Scientist: The target is an HTH hxlR-type domain-containing protein from Candidatus Bathyarchaeota, with this sequence: MTPKELKEDLKNLEDNFNFIFQKWSLEILYTLLLKNTAGFGDIKKILEVNSRTLSDKLKMLAKHNYITRKVDSGPPLRVEYSLTRKGKDTVLLALPLLYYSTSV

The starting design is a 75-residue minibinder: MSELEEEKEELLEILERKRDTYLDMLEQFEKGIMKAIEKAPDETKEKFKSLVEYVRKLIEELYEKFKEKIEELEE

Here is the predicted structure of the unmutated complex.
Amino acid sequence: MTPKELKEDLKNLEDNFNFIFQKWSLEILYTLLLKNTAGFGDIKKILEVNSRTLSDKLKMLAKHNYITRKVDSGPPLRVEYSLTRKGKDTVLLALPLLYYSTSV
Amino acid sequence: MSELEEEKEELLEILERKRDTYLDMLEQFEKGIMKAIEKAPDETKEKFKSLVEYVRKLIEELYEKFKEKIEELEE
């Protein structure tokens, strides 16, 4: 790996960092950390977020591999969300930083 | 020492300081939350301590991953 390639990797990390700190990203991940799995309605109720905003953010989080969407085909049909390892590690790493930034 | 090797050492020093800073933030987080949950059941406190240790290991693993990337730099 060259220094130029390392700088490109760091820029990509910066872009992912900015994404995860957009509104609702960490709040959704934290909700799933506490509940292990949750459906769309549960997340919407807990966060008091409108359906379109939540749907868009869940799609982006899944696209970036922070969460997994699983369809349970039993009656009734249910969609459940849970953290990937990346999602779990991300929210756990963010908590000390958020605590620090609000306490000093 | 070559120019590349000097650059690697500088990057490694920066990485070590970042690791140590984040470990200090984690320690402050642990102390603050443990004070806030002082009266919580022992099971809750033990679970939180386990989460903190998990995060400490994540920080060390990320440090080692980036250290390896720096050591593998080439011109």

What is the site like?

Colleague: It is mostly helical and largely nonpolar. The target's N-terminal region supplies loop residues M1 and T2, then P3, L6, K7, D9, L10, L13 and F17. Its C-terminal region adds R85, D89, L92, L93, L95, P96, L97, Y99, Y100 and S103. Every structure and outcome we discuss is computed, not measured.

Scientist: What does L58R+E72K do in the binder's second helix?

Colleague: It comes out behind the starting design in the prediction. Neither version has a reliable placement on the target, so contacts cannot explain the difference. The start remains the current lead.

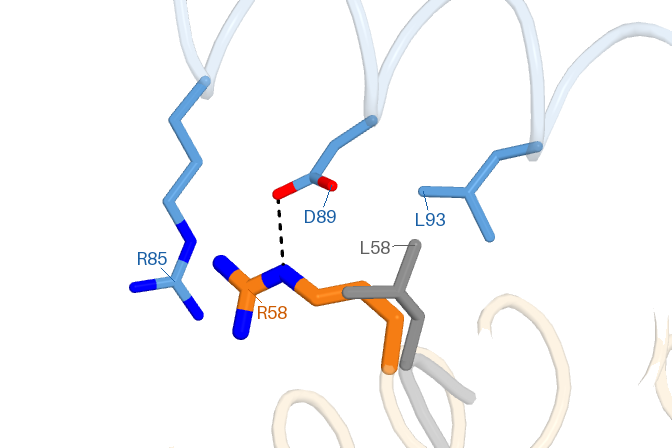
Binder substitution L58R, with the old side chain in gray, the new one in orange, and target R85, D89 and L93 in blue. Dashes in these pictures mark polar contacts in a single prediction; the discussion ignores those that don't recur across predictions.

Scientist: And E74K, in the binder's terminal loop?

Colleague: The calculation puts it about level with the start. Reversing this charge leaves the binding position uncertain, and the substitution is not kept.

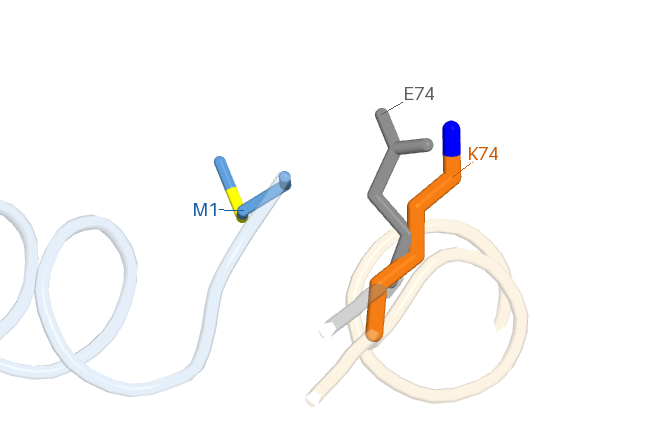
Binder substitution E74K, shown with target M1.

Scientist: How does G32F+Y54K+E75Y fare?

Colleague: It is disfavored by the calculation and dropped. It adds rings to the first helix and the tail and removes one from the second helix, but there is still no trustworthy complex to interpret.

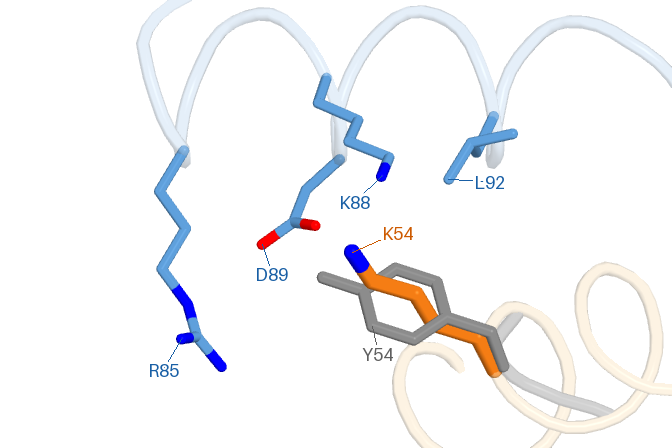
Binder substitution Y54K, shown with target R85, K88, D89 and L92.

Scientist: What about E7S+L58E+F66D?

Colleague: A predicted loss, so the start stays. Two nonpolar residues in the second helix become acidic, which might spoil a packing surface. That is only an inference, since neither design docks convincingly.

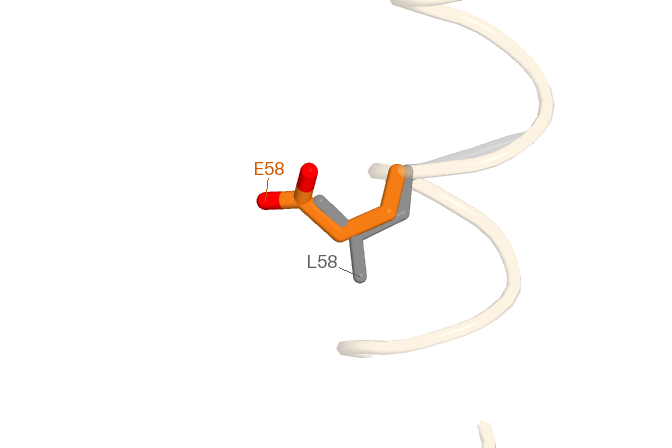
Binder substitution L58E, with the old binder laid onto the new pose and no target residue close enough to draw.

Scientist: What happens with L11F+M25F, both in the first helix?

Colleague: This candidate comes out ahead in the prediction and becomes the current lead. A well-defined complex appears, with binder F25 lying against target P96, L97 and Y100, while binder F11 makes no consistent contact. A flat, nonpolar ring suits a patch of proline, leucine and tyrosine, although the paired change does not isolate its contribution.

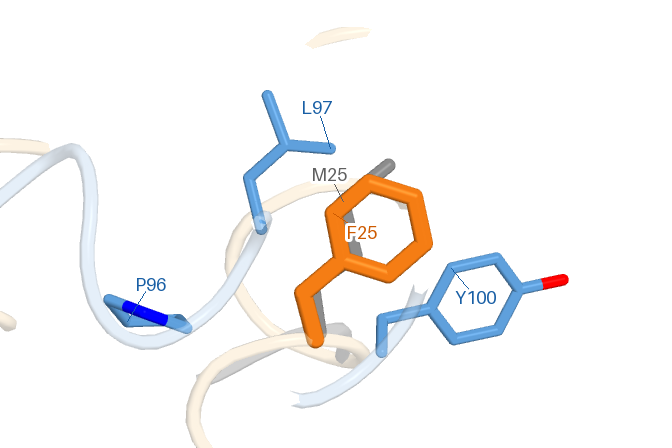
Binder substitution M25F, shown with target P96, L97 and Y100.

Scientist: Building on that, what does Y22Q+L58N+E74Q give?

Colleague: A large predicted loss, and it is discarded. In the current lead, binder Y22 on the first helix hydrogen-bonds to the backbone of target L93 and rests against target L93 and L97. Binder L58 meets target D89 and L93, and binder E74 forms a backbone-to-backbone hydrogen bond with target M1. The candidate has no dependable placement. Replacing a ring and a leucine with polar amides plausibly removes too much nonpolar surface.

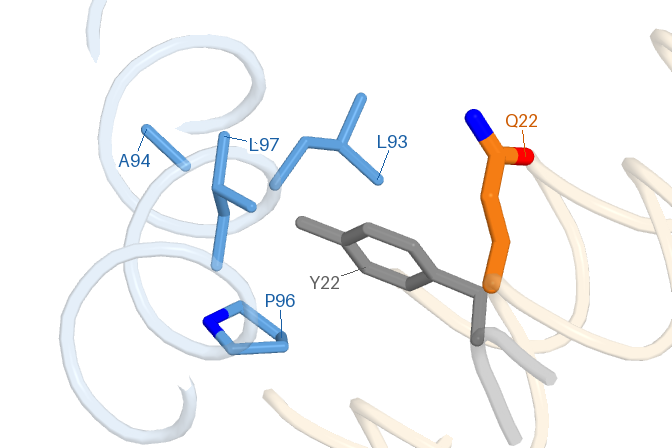
Binder substitution Y22Q, shown with target L93, A94, P96 and L97.

Scientist: And Y22G alone?

Colleague: It falls far behind in the prediction, so binder Y22 stays. Glycine offers no side chain to target L93 and L97, and the complex again becomes uncertain. This time the effect belongs to one position, though it could reflect lost packing, the lost hydrogen bond or glycine's tendency to destabilize a helix.

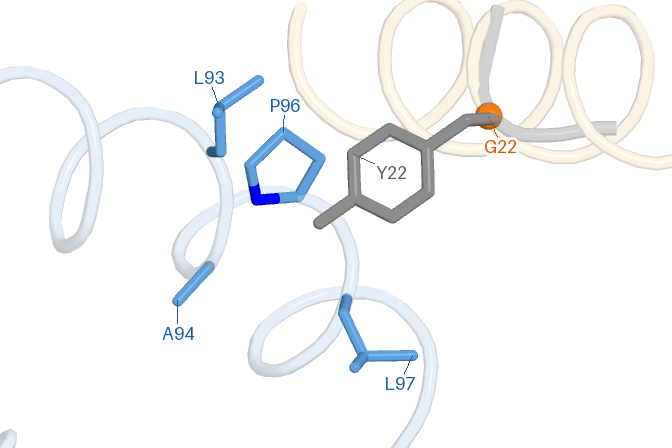
Binder substitution Y22G, shown with target L93, A94, P96 and L97.

Scientist: What does the calculation make of F66Y, in the second helix?

Colleague: It favors it, making this the current lead. Binder F66 contacts target L13, whereas Y66 reaches target L10 too. Elsewhere, binder L4 gains contact with target P3, and binder F11 with target L6 and K7. Binder Y22 loses target L97, and binder E72 loses a backbone hydrogen bond to target M1. The added hydroxyl shows no hydrogen bond to the target, so the benefit may come from closer seating against its N-terminal helix.

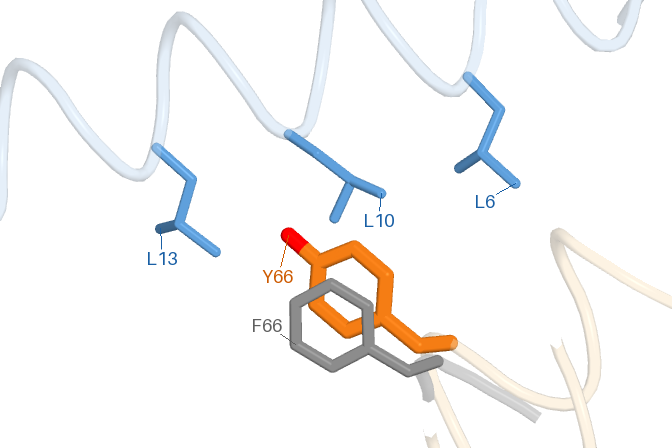
Binder substitution F66Y, shown with target L6, L10 and L13.

Scientist: How about Q28F+A36E, in the first helix?

Colleague: That is a predicted gain, and both are carried forward. Binder Q28 contacts only target Y100, while F28 spreads across target Y99, Y100 and S103. Binder A36 has no regular partner, and E36 just grazes target Y99. An aromatic ring settling against neighboring tyrosines is an appealing explanation, but neither substitution appears alone.

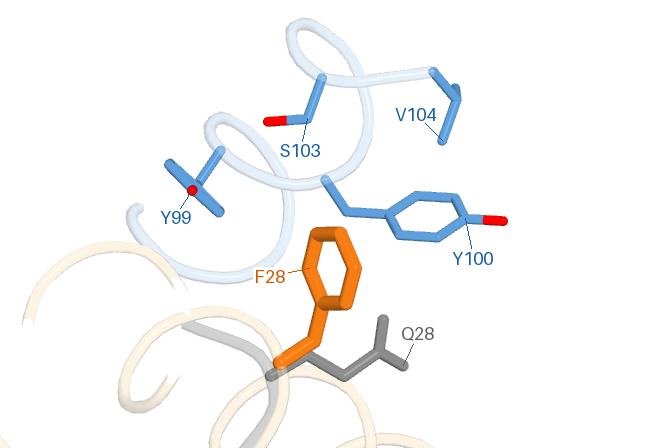
Binder substitution Q28F, shown with target Y99, Y100, S103 and V104.

Scientist: Where does F25W+I33F+E72D land?

Colleague: Behind the current lead in the prediction, so it is set aside. Binder W25 contacts target L97 and Y100, just as F25 does, so the larger ring finds no new partner. Binder I33 sits against target Y99, which F33 only brushes. Binder residue 72 skims target M1 either way. The extra bulk may fit poorly, though the blame cannot be divided.

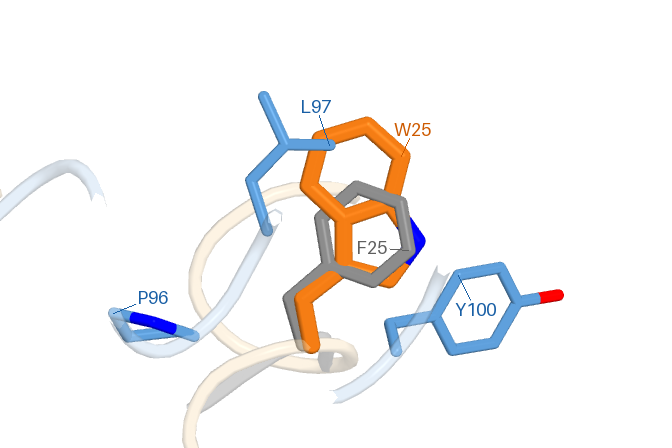
Binder substitution F25W, shown with target P96, L97 and Y100.

Scientist: What follows from L26Q+G32K+L62F?

Colleague: It is strongly disfavored by the calculation and is not kept. Beforehand, binder L26, G32 and L62 make only glancing contact with target P96, Y99 and L93, respectively. Afterward, the binder cannot be placed reliably. Light contact need not mean spare room: added polarity, charge or bulk could disturb the interface or the binder's own fold.

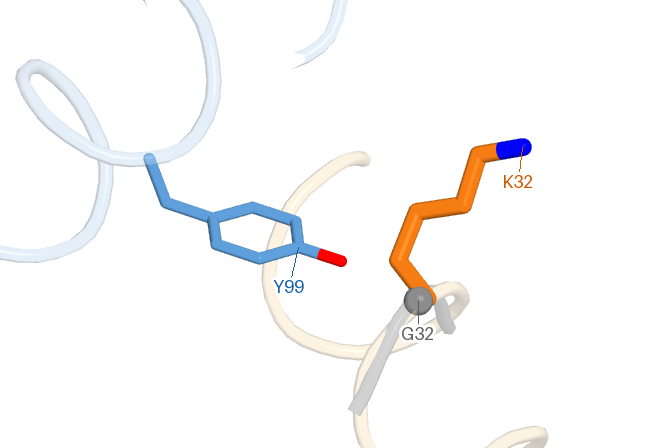
Binder substitution G32K, shown with target Y99.

Scientist: And L62I by itself, in the second helix?

Colleague: The prediction is essentially a tie, and the current lead keeps its leucine. Both side chains only brush target L93, consistent with an exchange between nonpolar residues of equal size.

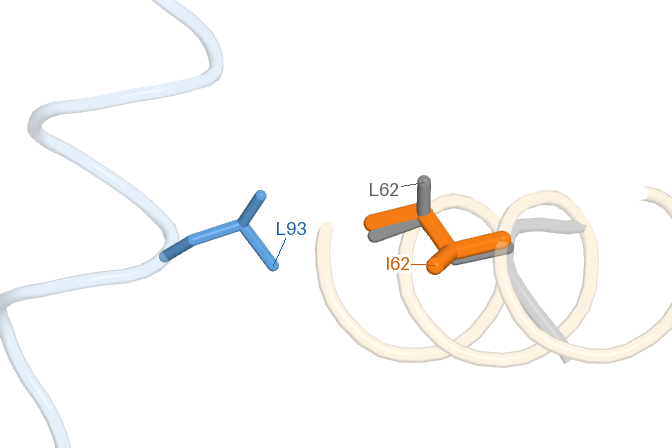
Binder substitution L62I, shown with target L93.

Scientist: What is the result for L12Y+K49L+E64N?

Colleague: The calculation favors it, and it becomes the current lead. None of these binder positions holds a steady contact with the target, before or after. Binder Y66 does gain contact with target L6, so an indirect adjustment of the helices is possible, but the contacts do not really explain this result.

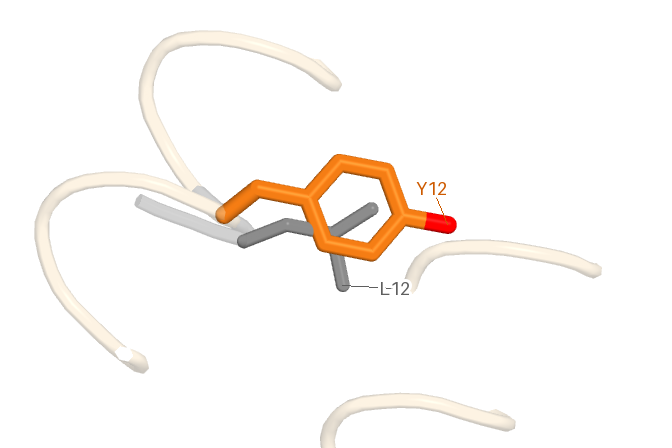
Binder substitution L12Y, with no target residue close enough to draw.

Scientist: How does F11L+F28L+L51R compare?

Colleague: It comes out far behind in the prediction and is dropped. Binder F11 covers target P3, L6, K7 and L10, while L11 scarcely reaches target L6. At binder position 28, leucine keeps target Y100 but loses Y99 and S103. Binder R51 still meets target L92, as L51 does, but brings a charge near that nonpolar side chain. A new hydrogen bond from binder Y66 to target D9 does not rescue the candidate. The smaller footprints suggest that leucine cannot stand in for these rings.

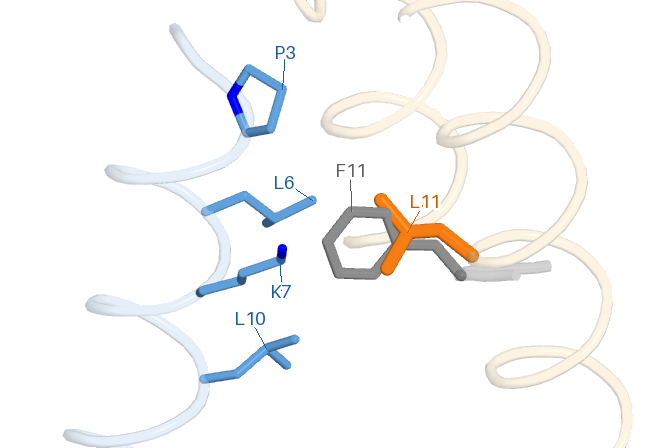
Binder substitution F11L, shown with target P3, L6, K7 and L10.

Scientist: What about Y22F+E60M+L62I?

Colleague: A predicted gain, and all three enter the current lead. By now binder Y22 only grazes target F17, and F22 does the same. Given the earlier glutamine and glycine results, the ring may matter more than its hydroxyl, at least in this setting. Binder position 60 has no stable target contact either way, binder I62 makes a faint contact with target L93 that L62 now lacks, and binder F29 loses target L95. These small shifts leave the gain unexplained.

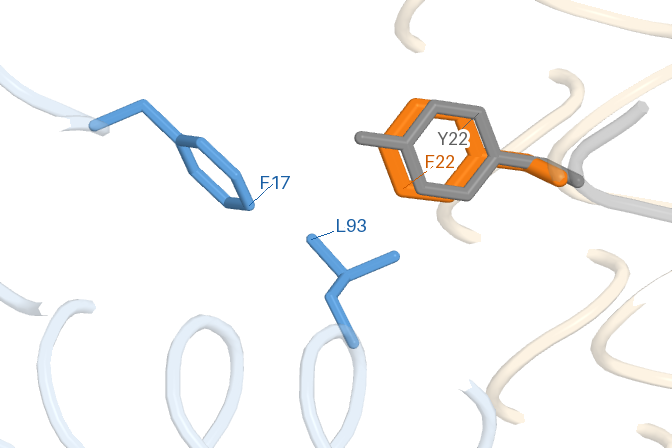
Binder substitution Y22F, shown with target F17 and L93.

Scientist: And E7W+F25M+L26T, in the first helix?

Colleague: The calculation disfavors it, so the current lead stands. Binder W7 keeps the contact E7 has with target P3 and adds target K7, and binder F29 regains target L95. However, binder M25 reaches only target L97, where F25 spans P96, L97 and Y100, and binder T26 hardly meets target P96, against which L26 sits. Thinner packing around that proline probably outweighs the additions.

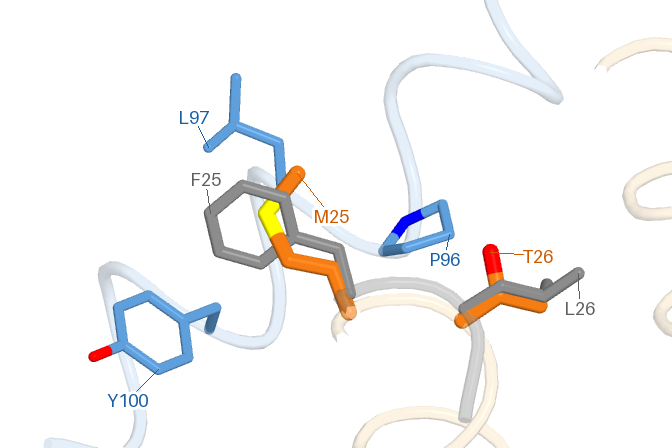
Binder substitutions F25M+L26T, shown with target P96, L97 and Y100.

Scientist: Which design is best overall?

Colleague: The one carrying L11F+L12Y+Y22F+M25F+Q28F+A36E+K49L+E60M+L62I+E64N+F66Y. It comes out far ahead of the start in the prediction, with a confidently modelled interface.

Its sequence is: MSELEEEKEEFYEILERKRDTFLDFLEFFEKGIMKEIEKAPDETKEKFLSLVEYVRKLIMEIYNKYKEKIEELEE

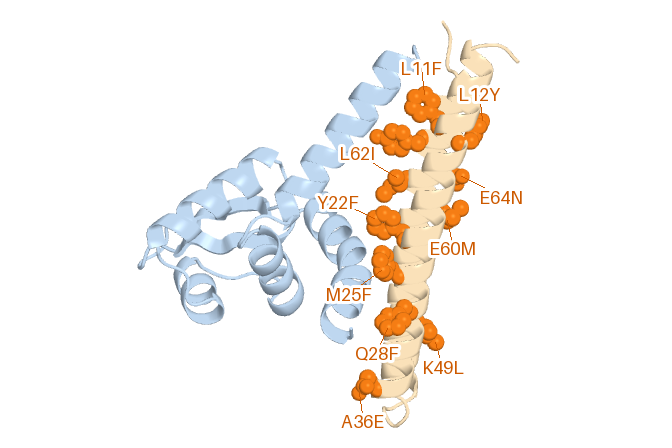
The whole final complex, with the target in pale blue, the binder in pale orange and side chains that differ from the start as orange spheres.

Scientist: So what does this target want from a binder?

Colleague: The predictions favor broad nonpolar coverage of three patches. At the target's N-terminal helix, they favor aromatic residues: binder F11 over target P3, L6, K7 and L10, and binder Y66 over target L6, L10 and L13. Binder L4, E7 and L73 add packing around target P3, binder K69 forms a salt bridge with target D9, and binder E74 shares a backbone hydrogen bond with target M1.

From target P96 to S103, they favor phenylalanines at binder positions 25 and 28, supported by nonpolar L26, F29 and I33. Around target L92 and L93, the best design keeps aliphatic binder L51, V55 and L58, with binder Y54 hydrogen-bonding to target D89. A ring at binder position 22 also appears preferred, despite little final contact.

The clearest thing to avoid in the binder is glycine at 22. The predictions also disfavor candidates with leucine at 11 and 28, methionine or tryptophan at 25, bulkier residues at 32 or 33, or polar or charged residues at 22, 26, 51 or 58, although those warnings all come from combined substitutions.